User: The target is a phage minor tail protein from Treponema, possibly a single domain of it: MITFPFPITKLYGVQTGYVDNAVKQQYDSGRVVAWQKNTVVKRKYAVSCSVTRAQAQIFDEWYTKTLGGNGQPFSAPNLEGSAVQTVYRMDSPPTIEGQAYKTISMEWIEV

The starting binder is a nanobody: DVQLVESGGGLVQPGGSLRLSCAASESIVSRYAMAWYRQGPGEQRELVAVISTKGVTNYADSVKGRFTISRDNAKNMVYLLMSNLRPEDTAVYYCNRLGPDPWGQGTQVTVSS

Here is the predicted structure of the unmutated complex.
Amino acid sequence: MITFPFPITKLYGVQTGYVDNAVKQQYDSGRVVAWQKNTVVKRKYAVSCSVTRAQAQIFDEWYTKTLGGNGQPFSAPNLEGSAVQTVYRMDSPPTIEGQAYKTISMEWIEV
Amino acid sequence: DVQLVESGGGLVQPGGSLRLSCAASESIVSRYAMAWYRQGPGEQRELVAVISTKGVTNYADSVKGRFTISRDNAKNMVYLLMSNLRPEDTAVYYCNRLGPDPWGQGTQVTVSS
Repeated sequence: MITFPFPITKLYGVQTGYVDNAVKQQYDSGRVVAWQKNTVVKRKYAVSCSVTRAQAQIFDEWYTKTLGGNGQPFSAPNLEGSAVQTVYRMDSPPTIEGQAYKTISMEWIEV
Repeated sequence: DVQLVESGGGLVQPGGSLRLSCAASESIVSRYAMAWYRQGPGEQRELVAVISTKGVTNYADSVKGRFTISRDNAKNMVYLLMSNLRPEDTAVYYCNRLGPDPWGQGTQVTVSS
């Protein structure tokens, strides 16, 4: 399993959300029926990683070459504080901003 | 042809030093960030140190200041210099390109009086 290259101590600003699990159908009568898309509602997270400009090179190599983009799952520190590594995938392309210290902004979804 | 071979482990006293070596194919070492992991008895494999293709490093908090990862791309080698070893550093050590296959057999490090 591909491993996120930084420890939990570099991750911050975790904002928890949920994947919409509803499917809706509208009938000719105007009646709307909704039902559950999946049996389990998945969590998604906005999370930031603070690193030096040099350490951002590790992330860039990891994302572009080891992970190969957003479609592959990876293991990472549990964002809710468990000691167990948890499997996520990127929900959107990460962004990197800053100067001497870089902020890597990511969206992760539970797998 | 594509293999990871770890070596340099052994029995050492607390406070001692060891240097681990990882031989890997050019298709791995020259292209990817490389890492050392360790796995103690009954534990999950833990990321210890990372080095980019350009020599930029990052360490787990538990080993920072004591361990040094390095690479020699011309020889397709990755190294882990371990200093001031403690009993809790006892584990099988593996090198890898941050998680994907292949994995080697690892090299045992035992820190004991």

Where do they meet?

Advisor: The structures here are computed, so every binding effect is a prediction rather than a measurement. Numbering runs sequentially along each chain, not by an antibody scheme.

The binder's CDR3 loop pairs its backbone with target Met1 and Thr3, while framework residues Tyr37 and Leu47 lie against the same N-terminal stretch. CDR2 covers a helical face bearing target Gln55, Gln57, Ile58 and Glu61, and Tyr32 in CDR1 meets target Lys65.

User: Each step modifies the incumbent, the best binder so far. Is binding worse or better with asparagine 58 to leucine and glycine 99 to tryptophan?

Advisor: Far worse, by prediction, with no reliable pose. In the incumbent, binder Asn58 touches target Phe6 and hydrogen-bonds to target Gln55, and binder Gly99 pairs with the backbone of target Met1. Tryptophan may crowd that pairing, though either substitution could be responsible.

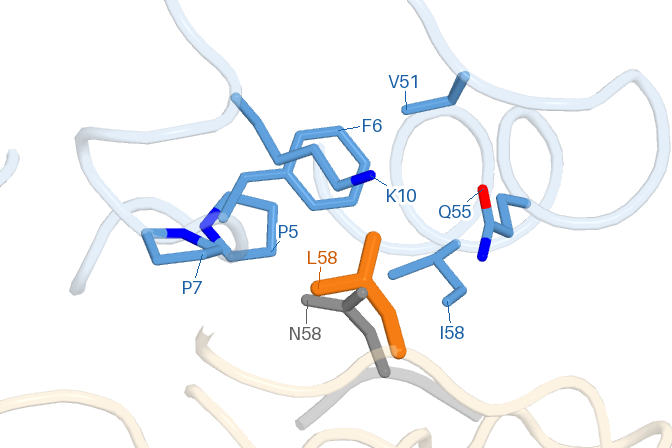
Binder asparagine 58 to leucine near target Phe6 and Gln55, with the old side chain gray, the new one orange and target residues blue. Only one of the repeated predictions is pictured each time, with dashes for its possible hydrogen bonds; the text counts only contacts that most of the models share.

User: How do threonine 57 to isoleucine and asparagine 58 to isoleucine change binding?

Advisor: They leave predicted binding about as is, so the incumbent stays. Binder position 57 still only grazes the target. Binder Ile58 gives up the Gln55 hydrogen bond but rests against target Phe6, Pro7, Lys10 and Ile58, and binder Gln44 reaches target Val84. Added nonpolar contact may offset the lost bond.

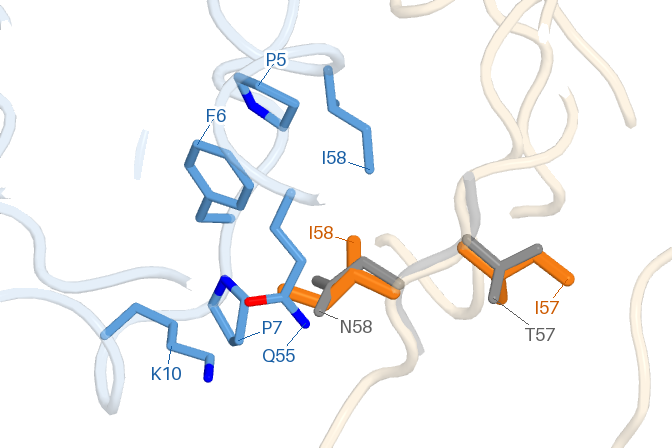
Binder threonine 57 and asparagine 58, each to isoleucine, near target Phe6, Pro7 and Gln55.

User: I need a binder at least as good as the incumbent. Does lysine 54 to tyrosine with asparagine 58 to arginine clear that bar?

Advisor: No, it is predicted to fall far short. Binder Lys54 normally leans on target Gln57, but the variant has no dependable placement. Arginine at 58 might be repelled by nearby target Lys10, though the tyrosine could also matter.

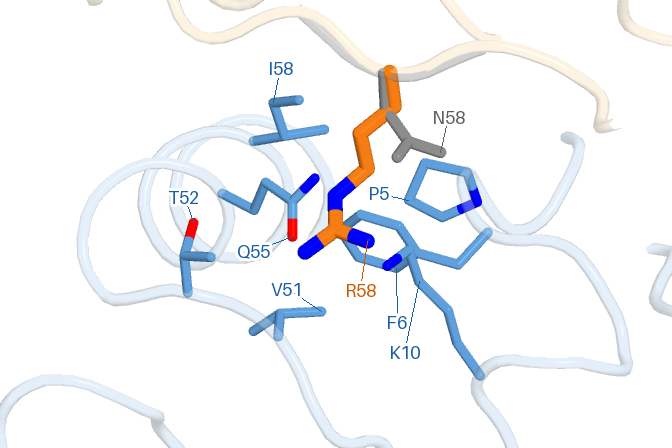
Binder asparagine 58 to arginine, overlaid on the earlier pose near target Phe6, Lys10 and Gln55.

User: Do leucine 98 to asparagine and proline 100 to glutamate make a better or a worse binder?

Advisor: A much worse one in the model, with no convincing pose. Binder Leu98 ordinarily sits against target Pro5 and Trp62, and binder Pro100 against target Ile2 and Thr66. Polar replacements probably suit this largely nonpolar patch poorly.

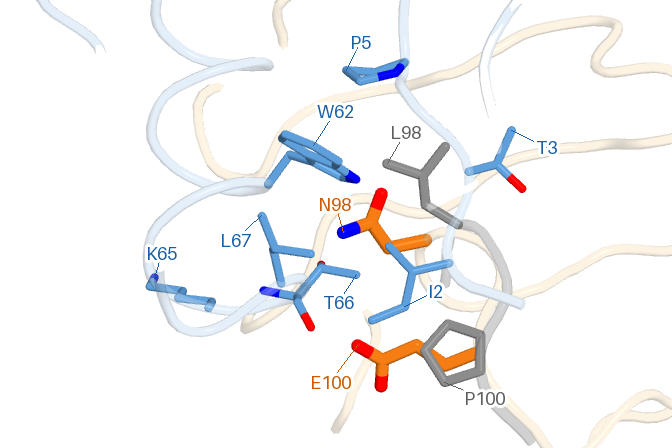
Binder leucine 98 to asparagine and proline 100 to glutamate, overlaid on the earlier pose near target Ile2, Pro5 and Trp62.

User: What do asparagine 58 to glycine and glycine 99 to leucine do to the interaction?

Advisor: They are expected to loosen it greatly, and the pose becomes uncertain. Glycine at 58 removes the side chain that meets target Phe6 and Gln55, while leucine at 99 adds bulk where the backbones pair. Either could hurt.

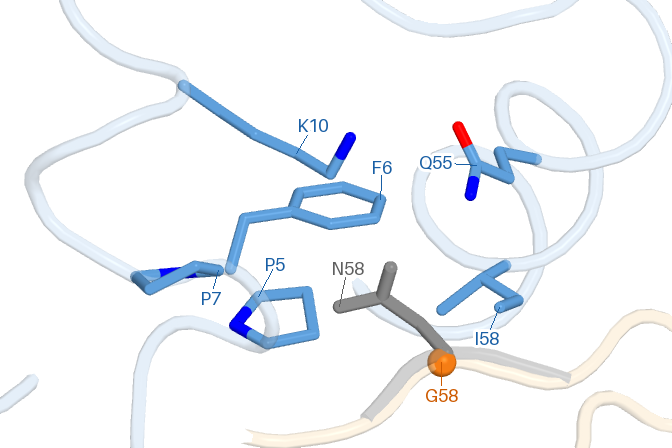
Binder asparagine 58 to glycine, overlaid on the earlier pose near target Phe6 and Gln55.

User: Does threonine 53 to asparagine with asparagine 58 to leucine outperform the incumbent?

Advisor: No, it is predicted to underperform. Like the threonine, binder Asn53 hydrogen-bonds to target Glu61 through backbone and side chain. Binder Leu58 loses its polar bond but touches target Phe6, Pro7, Lys10 and Gln55, and binder Leu47 also reaches Phe6. These contacts do not readily explain the decline.

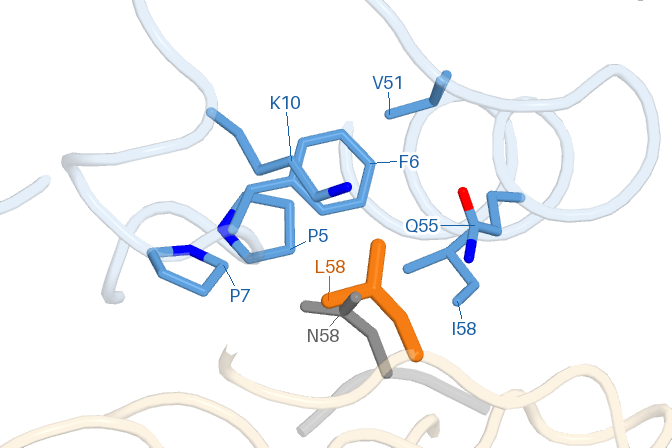
Binder asparagine 58 to leucine beside target Phe6, Pro7, Lys10 and Gln55.

User: Is binding worse or better with threonine 53 to tyrosine and threonine 57 to serine?

Advisor: Much worse, as modelled. Binder Tyr53 keeps the backbone bond to target Glu61 and reaches target Lys65, but the side-chain hydrogen bond disappears. Binder position 57 remains peripheral, which suggests that threonine's short reach to the glutamate is the more important loss.

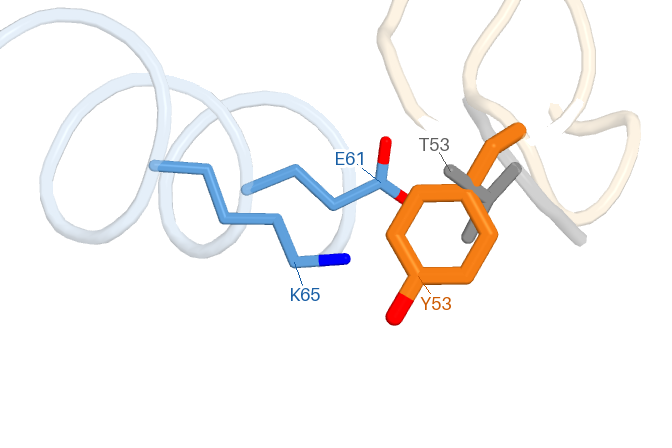
Binder threonine 53 to tyrosine beside target Glu61 and Lys65.

User: Briefly, how do asparagine 58 to threonine and proline 100 to asparagine change binding?

Advisor: They sharply erode predicted binding. Binder Thr58 touches target Ala54 and Gln55, losing Phe6 and the hydrogen bond, while binder Asn100 stays against target Ile2 and Thr66. Binder Tyr37 leaves target Thr3, and binder Val56 leaves target Gln55. New hydrogen bonds from binder Gln44, Gly99 and Asp101 apparently cannot compensate for this rearrangement.

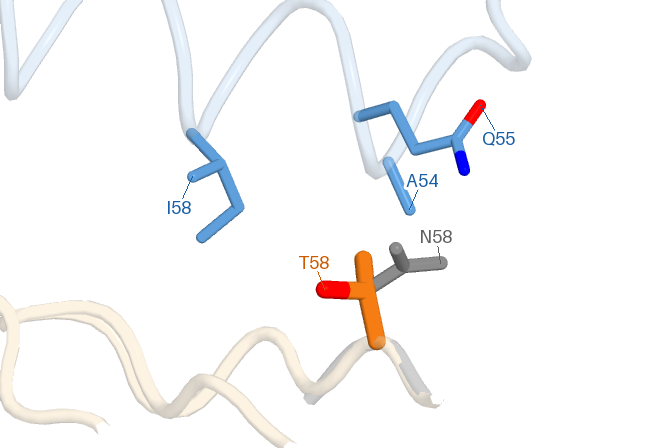
Binder asparagine 58 to threonine near target Ala54 and Gln55, with the old binder overlaid on the new pose.

User: Does arginine 31 to threonine with lysine 54 to serine at least match the incumbent?

Advisor: Yes, it surpasses it in the predictions and becomes the incumbent. Binder Ser54 hydrogen-bonds to target Gln57, where lysine merely rested against it. Binder position 31 only brushes target Lys65 before and after. The short hydroxyl side chain plausibly suits the glutamine's amide, but the substitutions' effects cannot be separated, and both carry forward.

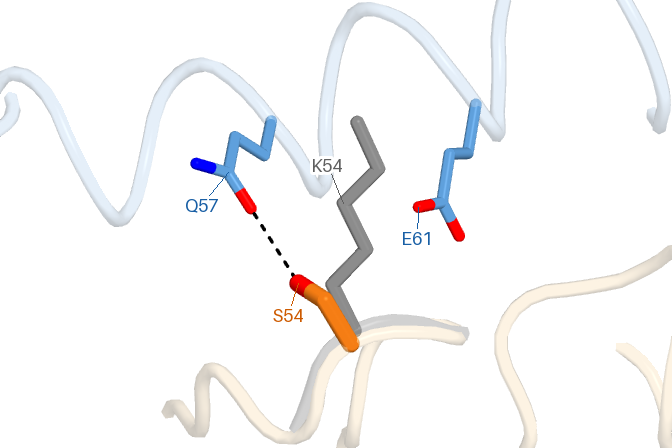
Binder lysine 54 to serine beside target Gln57 and Glu61.

User: Would serine 52 to isoleucine and threonine 57 to leucine give a better or a worse binder?

Advisor: A far worse one, by prediction. Binder Ser52 skims target Gln57, Ile58 and Glu61, whereas isoleucine presses against them; binder Leu57 stays marginal. Binder Ala33 and Gln44 gain contacts, but Tyr32 leaves target Lys65 and Thr66, and binder Tyr37 loses its bond to target Thr3. Bulk at 52 may push the binder out of position.

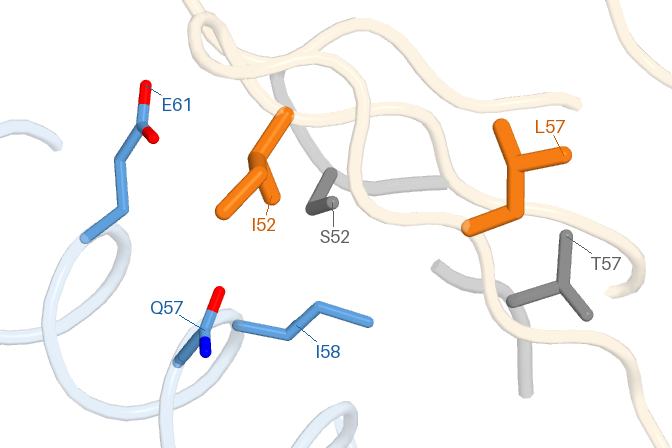
Binder serine 52 to isoleucine and threonine 57 to leucine, with target Gln57, Ile58 and Glu61.

User: Say what serine 52 to threonine and glycine 99 to aspartate do to the interaction.

Advisor: They loosen the modelled interaction severely, leaving no trustworthy pose. Threonine adds a branch close to the target helix, and aspartate puts a charge beside the backbone bond to target Met1. Both sites may have little spare room.

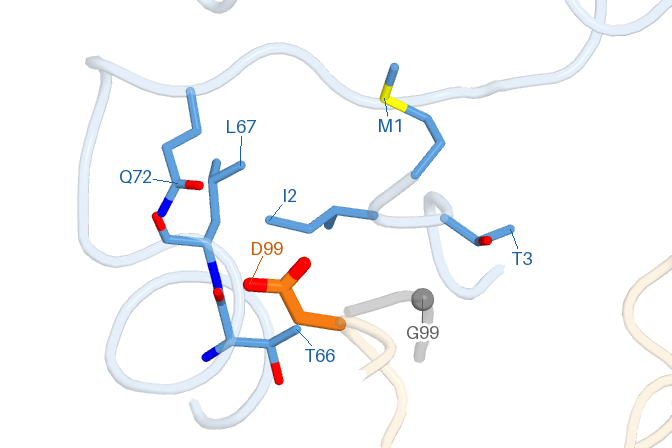
Binder glycine 99 to aspartate, overlaid on the earlier pose near target Met1, Ile2 and Thr3.

User: Does valine 56 to tyrosine with proline 100 to glutamate outperform the incumbent?

Advisor: No, its computed binding is far poorer and its placement unresolved. Binder Val56 fits against target Ala54, Gln55 and Ile58, where tyrosine may be too large. Glutamate again brings charge toward nonpolar target Ile2.

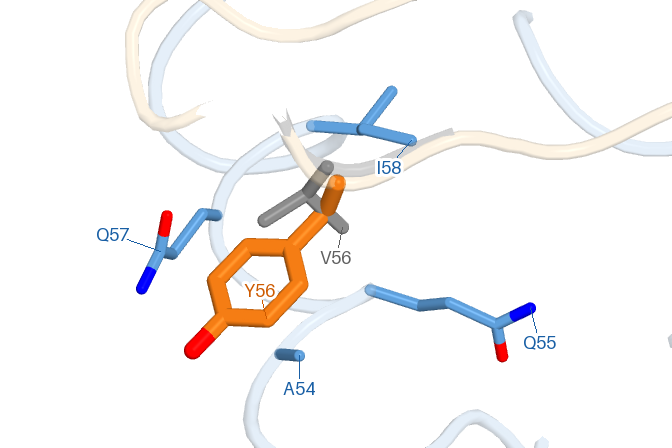
Binder valine 56 to tyrosine, overlaid on the earlier pose near target Ala54, Gln55 and Ile58.

User: Is binding worse or better with threonine 53 to arginine and leucine 98 to tyrosine?

Advisor: Far worse is the prediction, with no settled pose. Arginine could in principle pair with target Glu61, but may be too long to reproduce threonine's hydrogen bonding. Tyrosine may also overfill leucine's place against target Pro5 and Trp62.

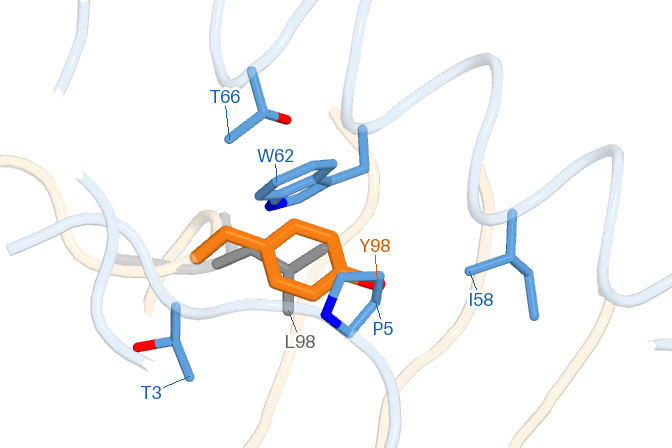
Binder leucine 98 to tyrosine near target Thr3, Pro5 and Trp62.

User: How do alanine 33 to phenylalanine and serine 54 to arginine affect binding?

Advisor: They erode it heavily in the model, and the new contacts cannot be assigned. Binder Ala33 lies just within reach of target Glu61, so a ring might collide with the helix. Arginine also removes the hydroxyl that bonds to target Gln57.

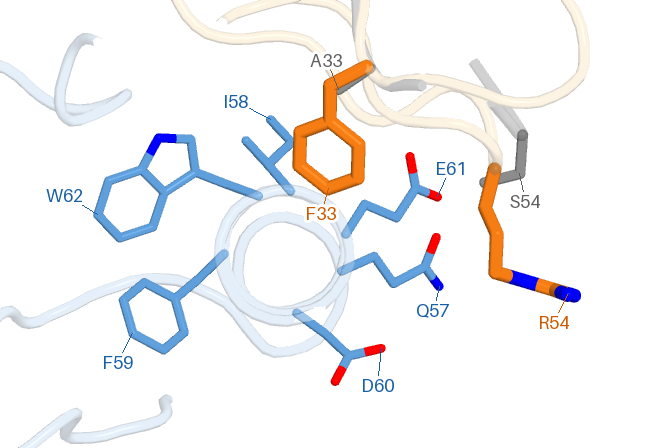
Binder alanine 33 to phenylalanine and serine 54 to arginine, overlaid on the earlier pose near target Gln57 and Glu61.

User: Is tyrosine 32 to histidine with leucine 98 to phenylalanine at least as good as the incumbent?

Advisor: No, predicted binding falls far short, without a credible pose. Histidine offers less surface than binder Tyr32 lays on target Lys65 and Thr66. Phenylalanine keeps position 98 nonpolar, so if it is responsible, the likely problem is its shape against target Pro5 and Trp62.

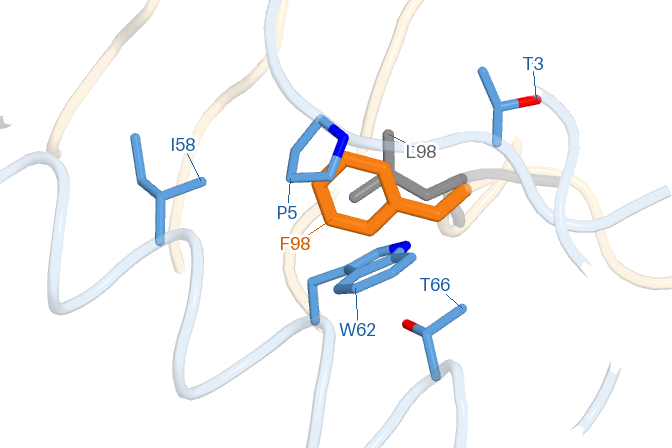
Binder leucine 98 to phenylalanine near target Pro5 and Trp62.

User: Do tyrosine 32 to phenylalanine and glycine 99 to asparagine make the binder better or worse?

Advisor: Much worse, as computed, and the pose is unreliable. Phenylalanine retains the ring that meets target Lys65, so suspicion falls more on losing glycine beside target Met1. Every replacement of that glycine so far accompanies a large decline, although none is tested alone.

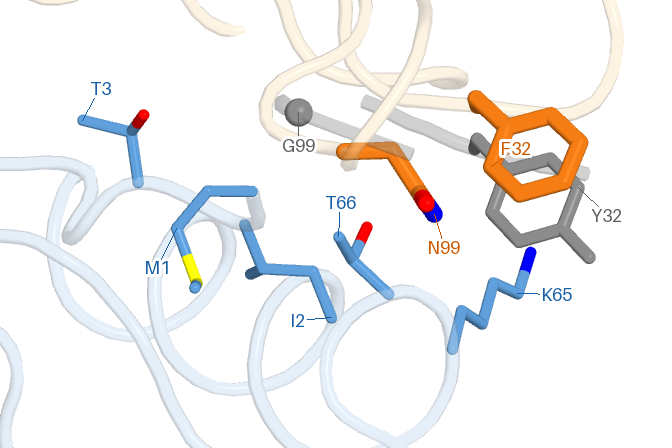
Binder tyrosine 32 to phenylalanine and glycine 99 to asparagine, with target Met1, Thr3 and Lys65.

User: What do asparagine 58 to leucine and proline 100 to leucine do to the interaction?

Advisor: They are predicted to tighten it, and this variant becomes the incumbent. Binder Leu58 keeps target Phe6 but drops the Gln55 bond, and binder Leu100 meets target Ile2 and Thr66 as proline does. Binder Tyr32 loses target Thr66, and binder Val56 loses target Gln55, so the contacts alone do not explain the gain. The leucines may fit their nonpolar neighbors better. Since Leu58 also appears in poorer variants, its accompanying changes evidently matter.

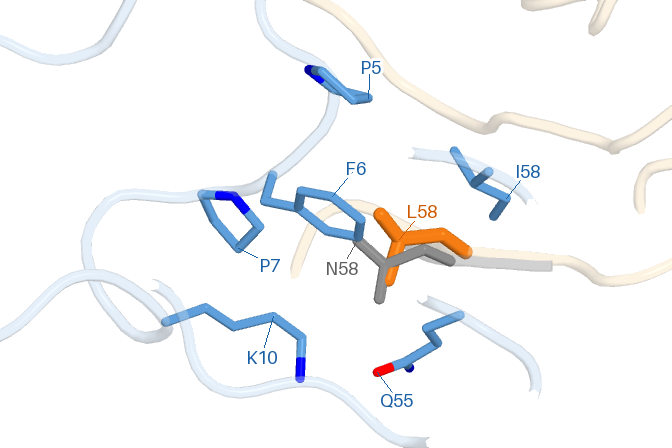
Binder asparagine 58 to leucine near target Phe6, Pro7 and Gln55.

User: Does threonine 53 to histidine with leucine 100 to valine outperform that incumbent?

Advisor: No, it underperforms by a wide predicted margin. Binder His53 preserves the bonds to target Glu61, but the shorter Val100 hardly reaches target Ile2 and Thr66. Binder Tyr37 and Leu47 lose target Thr3, while binder Ala33 and Gln44 gain hydrogen bonds. A poorer hold on the target's N-terminus may be the cause.

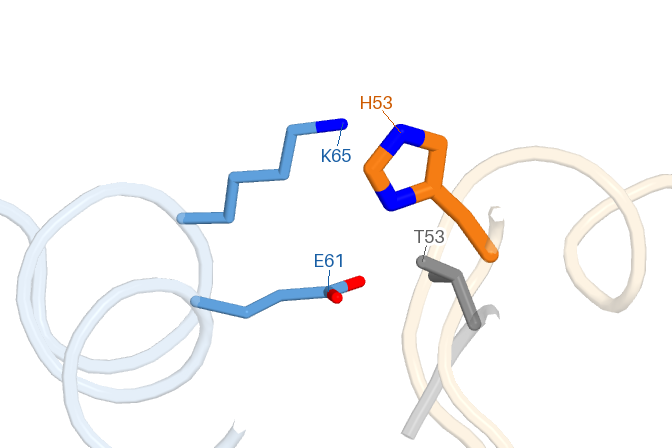
Binder threonine 53 to histidine beside target Glu61 and Lys65.

User: Is binding worse or better with threonine 53 to glutamate and leucine 100 to glutamine?

Advisor: Far worse in the predictions, with no dependable pose. Glutamate probably repels target Glu61, to which threonine donates a hydrogen bond, and glutamine makes the contact with target Ile2 more polar.

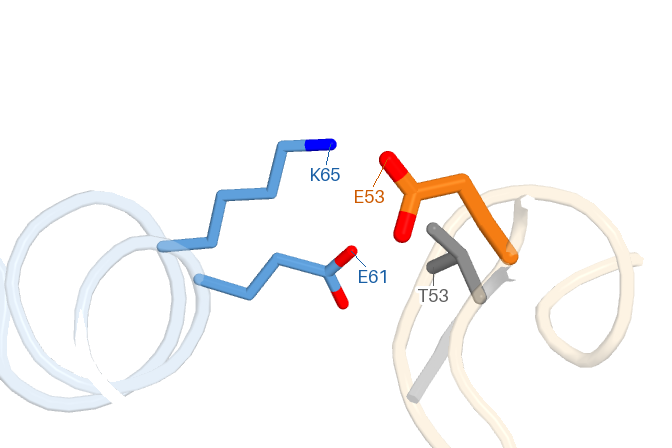
Binder threonine 53 to glutamate beside target Glu61 and Lys65.

User: Which design comes out best overall?

Advisor: The one combining arginine 31 to threonine, lysine 54 to serine, asparagine 58 to leucine and proline 100 to leucine. It is predicted to bind better than the start, with a confidently modelled interface.

Its sequence is: DVQLVESGGGLVQPGGSLRLSCAASESIVSTYAMAWYRQGPGEQRELVAVISTSGVTLYADSVKGRFTISRDNAKNMVYLLMSNLRPEDTAVYYCNRLGLDPWGQGTQVTVSS

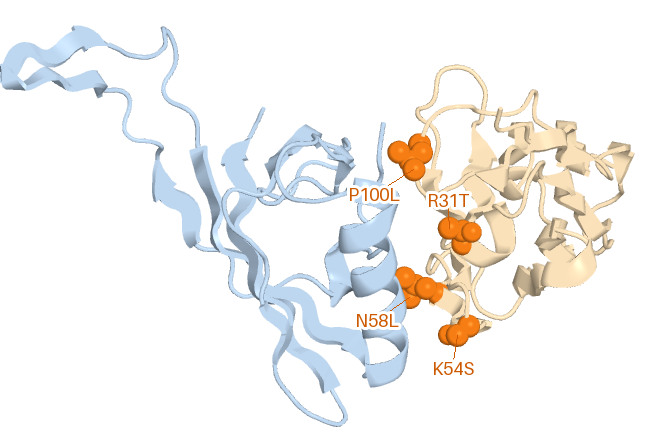
The whole final complex, with the target pale blue, the binder pale orange and side chains that differ from the start as orange spheres.

User: What does this target want from a binder?

Advisor: The predictions favor holding its N-terminal stretch and helical face together, though paired substitutions make each positional preference an inference.

Along the N-terminus, they favor binder Leu98 and Gly99 pairing with the backbone of target Thr3 and Met1, supported by binder Tyr37 and Leu47. Aliphatic side chains suit the nearby surfaces: binder Leu98 on target Pro5 and Trp62, Leu100 on target Ile2 and Thr66, and Leu58 on target Phe6.

Along the helix, they favor small hydroxyl side chains, with binder Thr53 bonding to target Glu61 and Ser54 to target Gln57. Compact binder Val50 and Val56 cover target Ile58, and binder Tyr32 rests on target Lys65.

On the binder, the predictions disfavor replacing Gly99 or Thr53, adding bulk at 33, 52 or 56, putting aromatic or polar residues at 98, and putting polar ones at 100. Extra contacts elsewhere do not appear to repay a weakened hold on target Thr3.